Side chain replacements in an antibody Fv modelled against an IS3/IS911 transposase

The starting design is an antibody Fv that sits across a short loop and the neighbouring helices of an IS3/IS911 transposase from unclassified Holosporaceae. All structures and binding effects here are computed by a model, not measured.

The target, which may be one domain of the protein, is: MTKSNIKKKPHTAAYKFKVALAALKGDKTISQLCQEYAVVSSQIYKWKAALLEHGSEVFKNACTTQDPNKEIEALHATIGRLKVENDFLSKVLGK

The starting Fv is: VH: QVQLQESGPGLVAPSQSLSITCTVSGFSLTIFAVNWVRQPPGKGLEWLGMIRTSGSPAYNSALKSRLSISKDNSKSQVFLKMNSLHTDDTARYYCARIDYLAYAYWGQGTTVTVSS VL: DIVLTQSPASLSASVGETVTITCRASGNIEKQLAWYQQKQGKSPQLLVYYASKLEDGVPSRFSGSGSGTQYSLKINSLQPDDFGSYYCQHDYSLPPTFGGGTKLEIK

Co-folded model of the target and the binder:
Amino acid sequence: MTKSNIKKKPHTAAYKFKVALAALKGDKTISQLCQEYAVVSSQIYKWKAALLEHGSEVFKNACTTQDPNKEIEALHATIGRLKVENDFLSKVLGK
Amino acid sequence: QVQLQESGPGLVAPSQSLSITCTVSGFSLTIFAVNWVRQPPGKGLEWLGMIRTSGSPAYNSALKSRLSISKDNSKSQVFLKMNSLHTDDTARYYCARIDYLAYAYWGQGTTVTVSS
Amino acid sequence: DIVLTQSPASLSASVGETVTITCRASGNIEKQLAWYQQKQGKSPQLLVYYASKLEDGVPSRFSGSGSGTQYSLKINSLQPDDFGSYYCQHDYSLPPTFGGGTKLEIK
């Protein structure tokens, strides 16, 4: 490939969001978006699909009657315990 | 909840103009572009053009000299105008919105017959 | 303009059969291909997007495949509701174009 505008640096969440929004509008074709944002079409599809599938989660728990901070803290504590237990088991079982 | 609905004249004489209105609900025209597609009886689908969120249109090059696409964001309406009608402009006219880079939402279409 | 050549133009098949419809693009469209089903007198309904992703609510007996310039839609175990017309469409570049359609009829 003699020409590529595709950047090799990691794409930030803000950049992915910007690209996904541009794709969602439907104003530009996939080839125009690839050129403008220096990305490949599979990345645009992936980020747009993620936005459409998960975007509502930014509003999740806004209307819950339960304390979402306690729920999040409990989940984080559980994840932490499972991680410690898994690391211990992996060490013991792997030698 | 996303809906598009076309409203047009039904029967139009040759050489006159066609005006079709696409009324949308469940989304904003400031956020999503809208496309126009037609289908002659017993034939395939033909893209006519689109109106971008900015209000800038794009047209099928073969029809560009006769087409005008515009919108009114506050009324949630998109307008298609085609001048100098021929009998082969007889078709069902659709408006559609893109999702996942495909037309996931279509209006039910409105049939326009060009006949003398 | 990218031309989509769809084949066959018409196809007769029985309930329970498996059929394949093909769509060839005149240039690389990088999987930006959709398939639509259209029943007589109705608007097109999206079946497949990005060459192989099923739209929500579409039965798993439908499957899309392909890349580059060659794409296909496969319908396993045809049901009575599957008869109608099928169109491929690209949105890779302007203008978006449609294939000529395939009319799938009951044998």
């Amino acid at each position: 490939m003699t020409k590529s505008n595709i950047k090799k640096k990691p794409h930030t969440a803000a950049y992915k969001f910007k690209v996904a929004l541009a794709a969602l509008k439907g104003d530009k074709t996939i080839s125009q978006l690839c050129q403008e944002y220096a990305v490949v079409s599979s990345q645009i599809y992936k980020w747009k699909a993620a936005l459409l599938e998960h975007g509502s989660e930014v509003f999740k728990n806004a209307c819950t009657t339960q304390d979402p901070n306690k729920e999040i803290e409990a989940l984080h504590a559980t994840i932490g315990r499972l991680k410690v237990e898994n690391d211990f088991l992996s060490k013991v079982l792997g030698k | 909840q996303v809906q598009l609905q076309e409203s047009g004249p039904g029967l139009v004489a040759p050489s006159q103009s066609l005006s079709i209105t696409c009324t949308v609900s469940g989304f904003s025209l400031t956020i999503f572009a809208v496309n126009w597609v037609r289908q002659p009886p017993g034939k395939g689908l033909e893209w006519l053009g689109m109106i971008r969120t900015s209000g800038s249109p794009a047209y099928n090059s073969a029809l560009k000299s006769r087409l005008s696409i515009s919108k009114d964001n506050s009324k949630s309406q998109v307008f298609l105008k085609m001048n100098s009608l021929h009998t082969d402009d007889t078709a069902r006219y659709y408006c559609a919105r893109i999702d996942y880079l495909a037309y996931a939402y279509w209006g039910q279409g409105t049939t326009v017959t060009v006949s003398s | 303009d990218i031309v989509l050549t769809q084949s066959p133009a018409s196809l007769s098949a029985s309930v329970g059969e498996t059929v394949t419809i093909t769509c060839r693009a005149s240039g690389n469209i990088e999987k930006q291909l959709a398939w639509y089903q259209q029943k007589q007198g109705k608007s097109p309904q999206l079946l497949v997007y990005y060459a192989s992703k099923l739209e929500d609510g579409v039965p798993s007996r439908f499957s899309g495949s392909g890349s580059g310039t060659q794409y296909s839609l496969k319908i396993n175990s045809l049901q009575p509701d599957d008869f109608g017309s099928y169109y491929c469409q690209h949105d890779y570049s302007l203008p978006p174009t449609f294939g000529g359609g395939t009319k799938l009829e009951i044998k």

Numbering runs sequentially along each chain and follows no antibody scheme. The heavy chain covers target residues Leu24 to Asp27. Heavy Phe32 rests on Leu24, heavy Ala33 makes a main-chain hydrogen bond with Lys25, and heavy Met50, Arg52 and Thr53 gather around Asp27. In CDR-H3, heavy Tyr100 lies against target Ala49 and Leu52, and heavy Leu101 against target Ile30. The backbone of light Tyr92 hydrogen bonds to target Thr29 and Ser31, light Glu30 bonds to target Ser41, and light Tyr49 and Tyr50 meet target Tyr45.

The first design, heavy Ile31Phe/light Tyr92Trp, is predicted to bind more tightly than the start. In CDR-L3, the tryptophan keeps the tyrosine's backbone hydrogen bonds and its packing against target Ile30 and Ser31, and the larger ring also reaches target Cys34. Heavy residue 31, in CDR-H1, only grazes target Lys25 with either side chain. The extra nonpolar surface of the indole is a plausible contributor, but the two replacements cannot be credited separately. Both are carried forward.

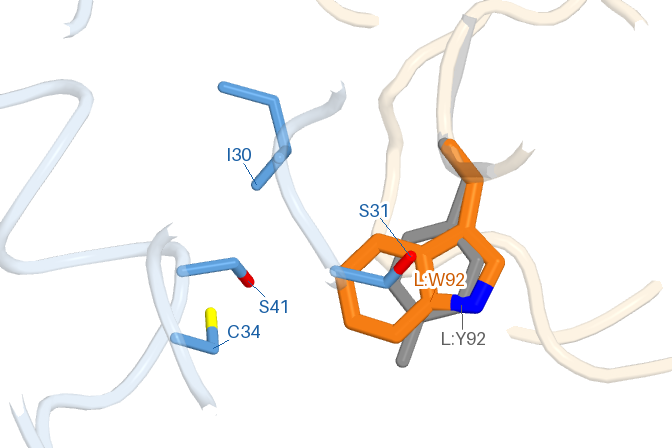
Light Tyr92Trp is shown beside target Ile30, Ser31, Cys34 and Ser41, with the old binder laid onto the new pose, the old side chain gray, the new one orange and target residues blue. Throughout, dashed lines are the polar contacts of just the one model drawn; the text follows the consensus of the predictions, so the two can differ.

Heavy Ser28Gly/light Leu94Val underperforms the best design so far in silico. Light Leu94 in CDR-L3 leans on target Thr29, whereas the shorter valine only skims target Thr29 and Gln32, and light Trp92 loses target Cys34 as well. Heavy residue 28 has no stable contact in either form, though glycine could loosen CDR-H1. Reduced packing may explain the result, and neither replacement is kept.

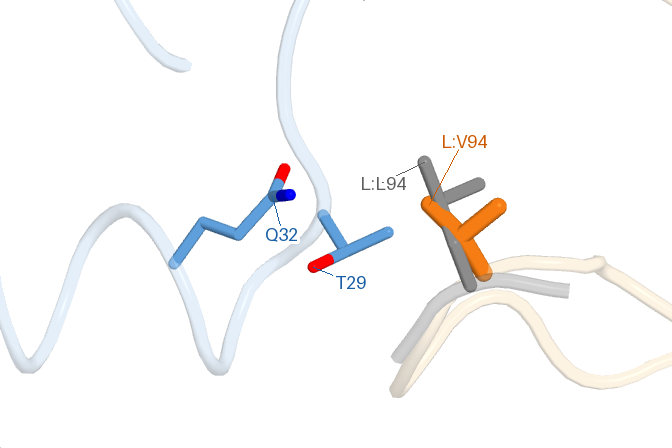
Light Leu94Val is shown with target Thr29 and Gln32.

Light Trp92Glu, on its own, gives a large predicted loss. The tryptophan covers target Ile30, Ser31 and Cys34, while with glutamate the model cannot place the Fv reliably, so there are no new contacts to read. A carboxylate is costly to remove from water and probably suits this largely nonpolar patch poorly. Tryptophan stays.

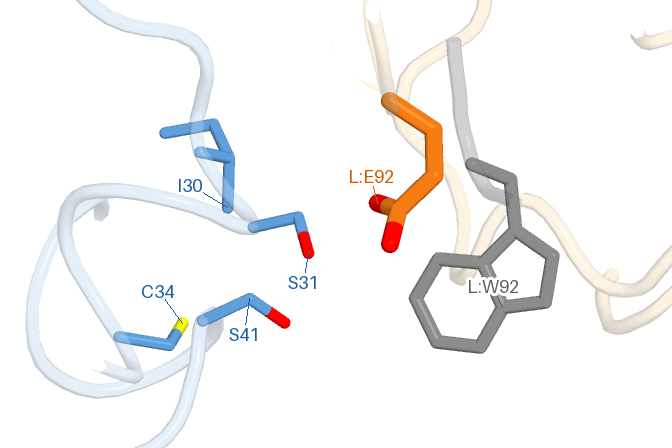
Light Trp92Glu is shown with target Ile30, Ser31, Cys34 and Ser41.

With light Glu30Asp/Ser52Asp, the Fv is expected to be a stronger binder. Light Asp30 in CDR-L1 hydrogen bonds to target Ser41 just as the glutamate does, and light residue 52 in CDR-L2 makes no lasting contact before or after. Aspartate offers the same carboxylate with one fewer rotatable bond, so it may cost less to hold in place. The contacts alone do not explain the gain, especially as light Trp92 slips off target Cys34. Both replacements join the best design so far.

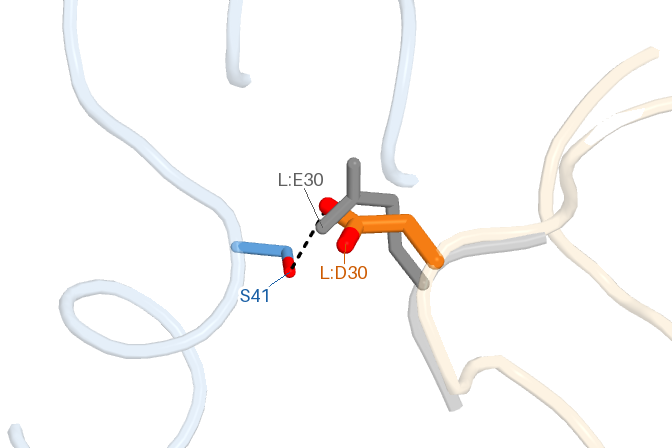
Light Glu30Asp is shown next to target Ser41.

Heavy Arg52Lys/light Asp30Thr is predicted to bind more weakly. Heavy Arg52 in CDR-H2 lies against target Asp27 and hydrogen bonds to its backbone. Lysine keeps the charge and the packing but loses that bond, perhaps because it lacks the reach and multiple donors of a guanidinium group. Light Thr30 only brushes target Ser41, with no hydrogen bond, and heavy Leu101 comes away from target Lys48. Either replacement could be responsible, and both are dropped.

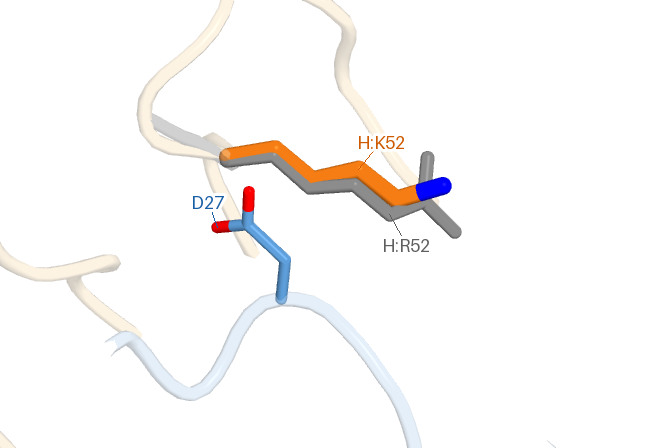
Heavy Arg52Lys is shown at target Asp27, with the old binder laid onto the new pose.

Heavy Phe31Arg/Arg52Ile/Tyr100Arg is expected to hurt badly. In the best design so far, heavy Phe31 rests on target Leu21, heavy Arg52 bonds to the target Asp27 backbone, and heavy Tyr100 covers target Ala49 and Leu52. The variant has no dependable pose. It puts positive charges where two rings meet nonpolar residues, and the isoleucine side chain cannot donate a hydrogen bond, so several causes are plausible. None of the three is retained.

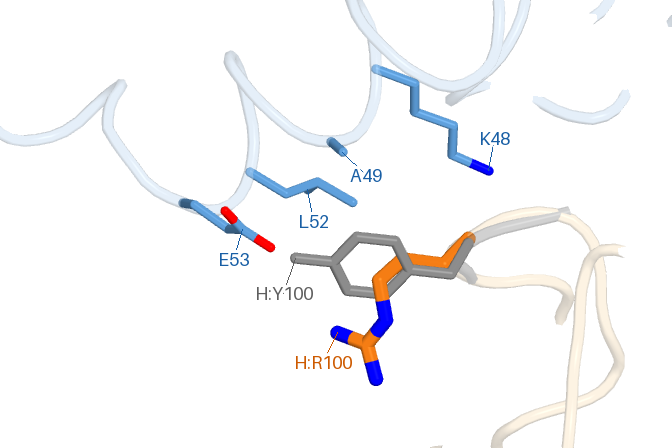
Heavy Tyr100Arg is shown near target Lys48, Ala49, Leu52 and Glu53, with the variant laid onto the earlier pose.

Heavy Met50Tyr/Thr53Gln, combined with light Trp92Leu, is expected to make a much weaker binder. Both original heavy residues touch target Asp27, with the threonine also hydrogen bonding to it, but the model finds no convincing placement for the variant. Two bigger side chains may crowd that aspartate, and leucine offers less surface than tryptophan for target Ile30 and Ser31. These remain guesses, and the design is set aside.

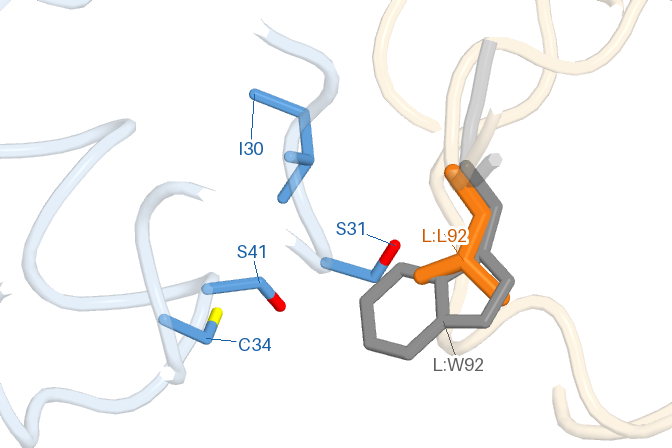
Light Trp92Leu is shown with target Ile30, Ser31, Cys34 and Ser41, with the variant laid onto the earlier pose.

Light Trp92Tyr/Ser93Ala underperforms by a wide margin in silico. The tyrosine keeps the backbone bonds to target Thr29 and Ser31 and the packing against target Ile30 and Ser31. Light residue 93 makes only glancing contact with target Thr29 and Ser31 as either serine or alanine. The contacts therefore do not account for the loss, and it cannot be pinned on either replacement. The best design so far is unchanged.

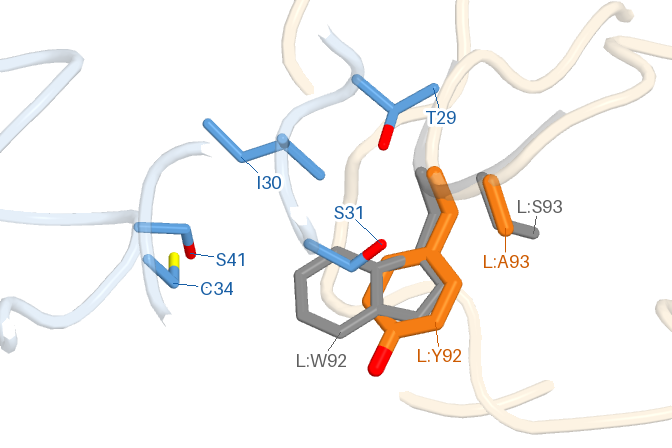
Light Trp92Tyr/Ser93Ala is shown with target Thr29, Ile30, Ser31, Cys34 and Ser41.

Light Gln32Ile, on its own, brings a predicted gain. This CDR-L1 position sits against target Ile30 before and after, but a branched hydrocarbon is likely a better partner for an isoleucine than a polar amide is. Its neighbours also gain contacts: light Asp30 adds a hydrogen bond from its backbone to target Ser41, and light Trp92 regains target Cys34. The isoleucine is carried forward.

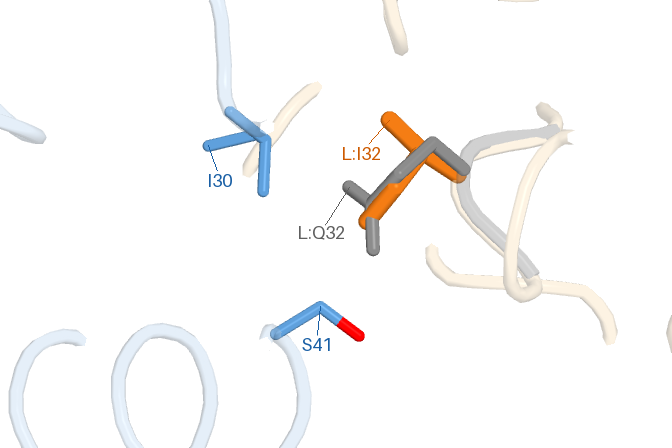
Light Gln32Ile is shown with target Ile30 and Ser41.

Light Asp30Gly is predicted to bind far more weakly. Aspartate holds target Ser41 through both its backbone and its side chain, and glycine keeps only the backbone bond. That points to the side-chain bond as important, though added loop flexibility could contribute too. Aspartate remains.

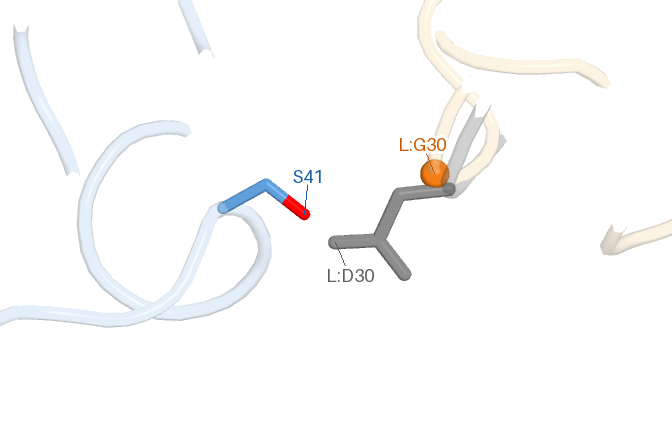
Light Asp30Gly is shown beside target Ser41.

For light Asp30Ser, the predicted loss is also large. Again the backbone bond to target Ser41 survives and the side-chain bond disappears. Serine is less flexible than glycine, so flexibility alone is an unlikely explanation for both results. Its short, neutral hydroxyl apparently cannot stand in for a carboxylate, and the replacement is discarded.

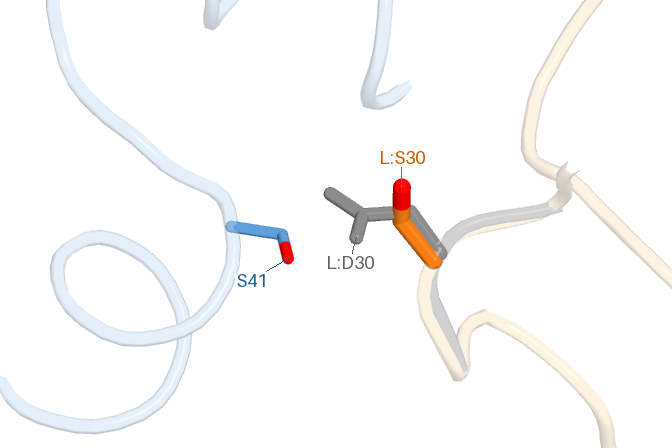
Light Asp30Ser is shown beside target Ser41, with the old binder laid onto the new pose.

Light Ile32Phe is expected to be a far weaker binder. The ring still meets target Ile30, and both it and light Trp92 now press against target Ser41. However, light Asp30 loses its backbone bond to that serine, heavy Leu101 leaves target Ile30, and heavy Phe31 leaves target Leu21. Taken with glutamine and isoleucine, this suggests a site that favors a nonpolar side chain but cannot take a ring without disturbing other contacts. Isoleucine is kept.

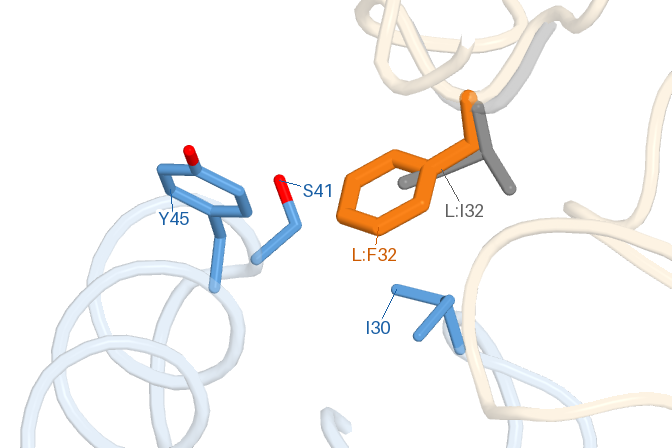
Light Ile32Phe is shown with target Ile30, Ser41 and Tyr45, with the old binder laid onto the new pose.

Heavy Leu101Ser, together with light Lys53Ile/Trp92Phe, strongly underperforms in silico. Heavy Leu101 spans target Ile30, Tyr45 and Lys48, of which serine keeps only Ile30. Light Lys53 in CDR-L2 lies along target Tyr45, whereas isoleucine finds no stable contact. Light Phe92 still holds target Thr29 and Ser31 through its backbone but no longer covers Ile30 or Cys34, and light Asp30 loses its backbone bond to target Ser41. Packing thins at all three replaced sites, so the cause may be shared, and none is adopted.

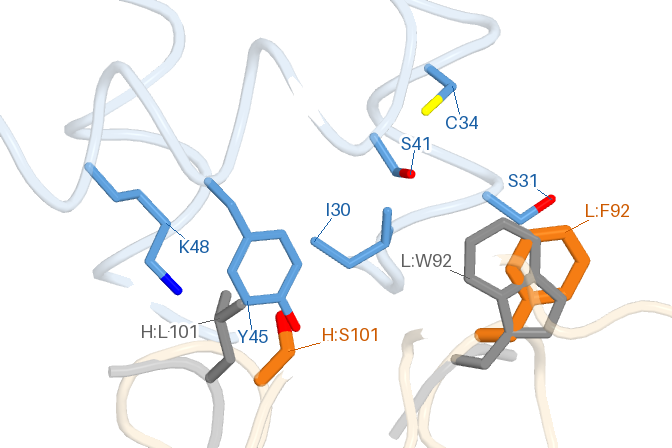
Light Trp92Phe and heavy Leu101Ser are shown with target Ile30, Ser31, Cys34, Ser41, Tyr45 and Lys48.

Heavy Phe32Trp/light Asp30Tyr is expected to hurt considerably. Heavy Phe32 in CDR-H1 normally rests on target Leu24 while light Asp30 bonds to target Ser41, but this variant cannot be positioned with any certainty. Both replacements add bulk and one removes the carboxylate, and either effect might spoil the fit. Neither goes forward.

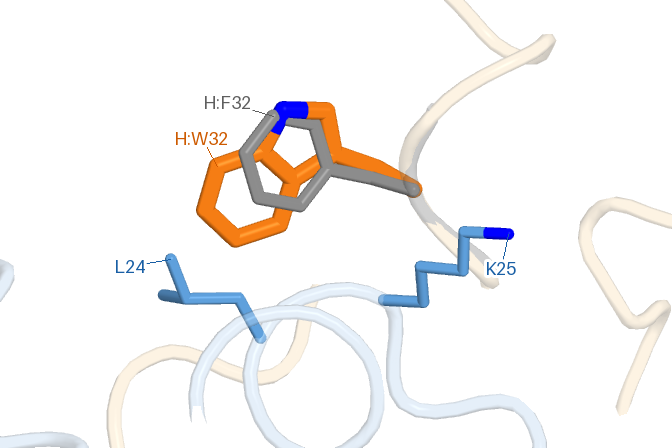
Heavy Phe32Trp is shown with target Leu24 and Lys25, with the variant laid onto the earlier pose.

Light Asp30Leu is predicted to bind much more weakly. No reliable pose emerges, so the explanation rests on chemistry. Leucine branches much as aspartate does, yet its side chain cannot hydrogen bond to target Ser41, which suggests that filling the space is not enough. The best design so far keeps its aspartate.

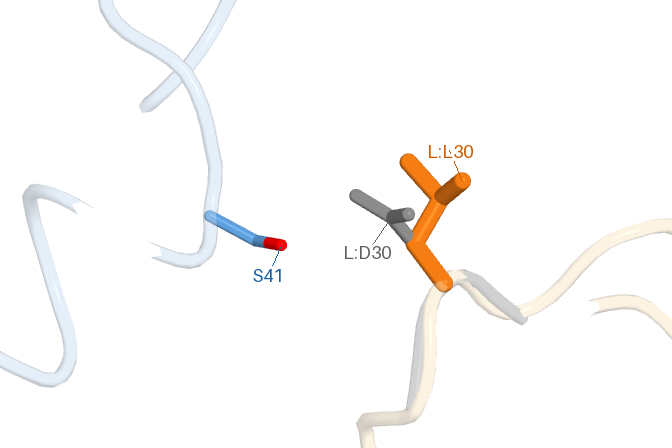
Light Asp30Leu is shown near target Ser41, with the variant laid onto the earlier pose.

Heavy Thr53Ser, together with light Ile29Val/Glu55Leu, outperforms the best design so far in silico. Heavy Ser53 retains the hydroxyl and bonds to target Asp27 through both backbone and side chain, while giving up the threonine's packing against target Lys25 and Asp27. Light residues 29 and 55, in CDR-L1 and CDR-L2, have no steady contact with the target before or after. The pose shifts, so the benefit may be indirect, and the local contacts do not explain it. All three are kept.

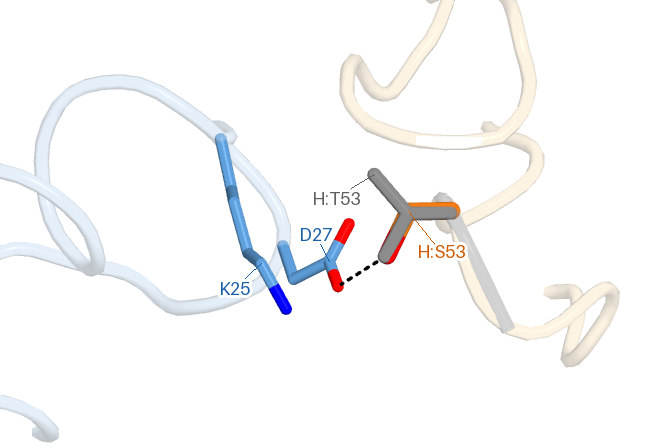
Heavy Thr53Ser is shown with target Lys25 and Asp27.

That design is the best overall and is predicted to bind far more tightly than the start, although confidence in its modelled interface is only moderate. It carries heavy Ile31Phe/Thr53Ser and light Ile29Val/Glu30Asp/Gln32Ile/Ser52Asp/Glu55Leu/Tyr92Trp. In its pose, heavy Phe31 covers target Leu21, Leu24 and Lys25, and heavy Asp99 forms a salt bridge with target Lys48. Heavy Tyr100 and light Tyr49 are no longer among the main contacts.

Its sequence is: VH: QVQLQESGPGLVAPSQSLSITCTVSGFSLTFFAVNWVRQPPGKGLEWLGMIRSSGSPAYNSALKSRLSISKDNSKSQVFLKMNSLHTDDTARYYCARIDYLAYAYWGQGTTVTVSS VL: DIVLTQSPASLSASVGETVTITCRASGNVDKILAWYQQKQGKSPQLLVYYADKLLDGVPSRFSGSGSGTQYSLKINSLQPDDFGSYYCQHDWSLPPTFGGGTKLEIK

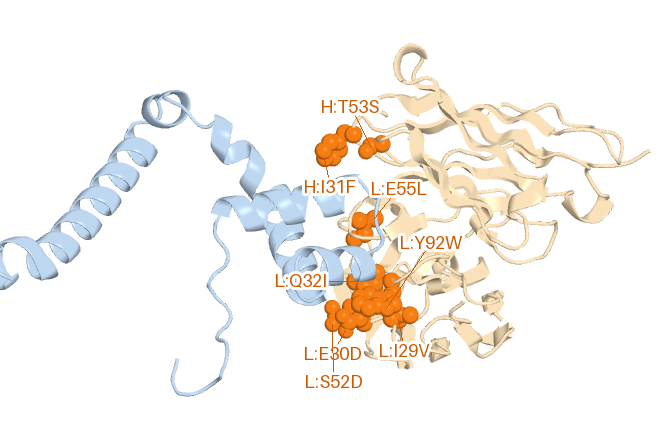
The whole final complex is shown with the target pale blue, the binder pale orange and the side chains that differ from the start as orange spheres.

For this target, the predictions most clearly favor three light chain features: a carboxylate at 30, with aspartate the best supported, for target Ser41; a medium aliphatic side chain such as isoleucine at 32 for target Ile30; and tryptophan at 92, with its ring over target Ile30, Ser31 and Cys34 and its backbone bonded to Thr29 and Ser31. The evidence elsewhere is less direct, since it comes from combined replacements. It favors phenylalanines at heavy 31 and 32 around target Leu21 and Leu24, arginine at heavy 52 and a small hydroxyl side chain at heavy 53 for target Asp27, and leucines at heavy 101 and light 94 to maintain packing. The predictions argue against removing the carboxylate at light 30, putting a bulky ring at light 32 or an acid at light 92 and, more tentatively, crowding target Asp27 or trading the heavy chain's aromatic contacts for charged ones.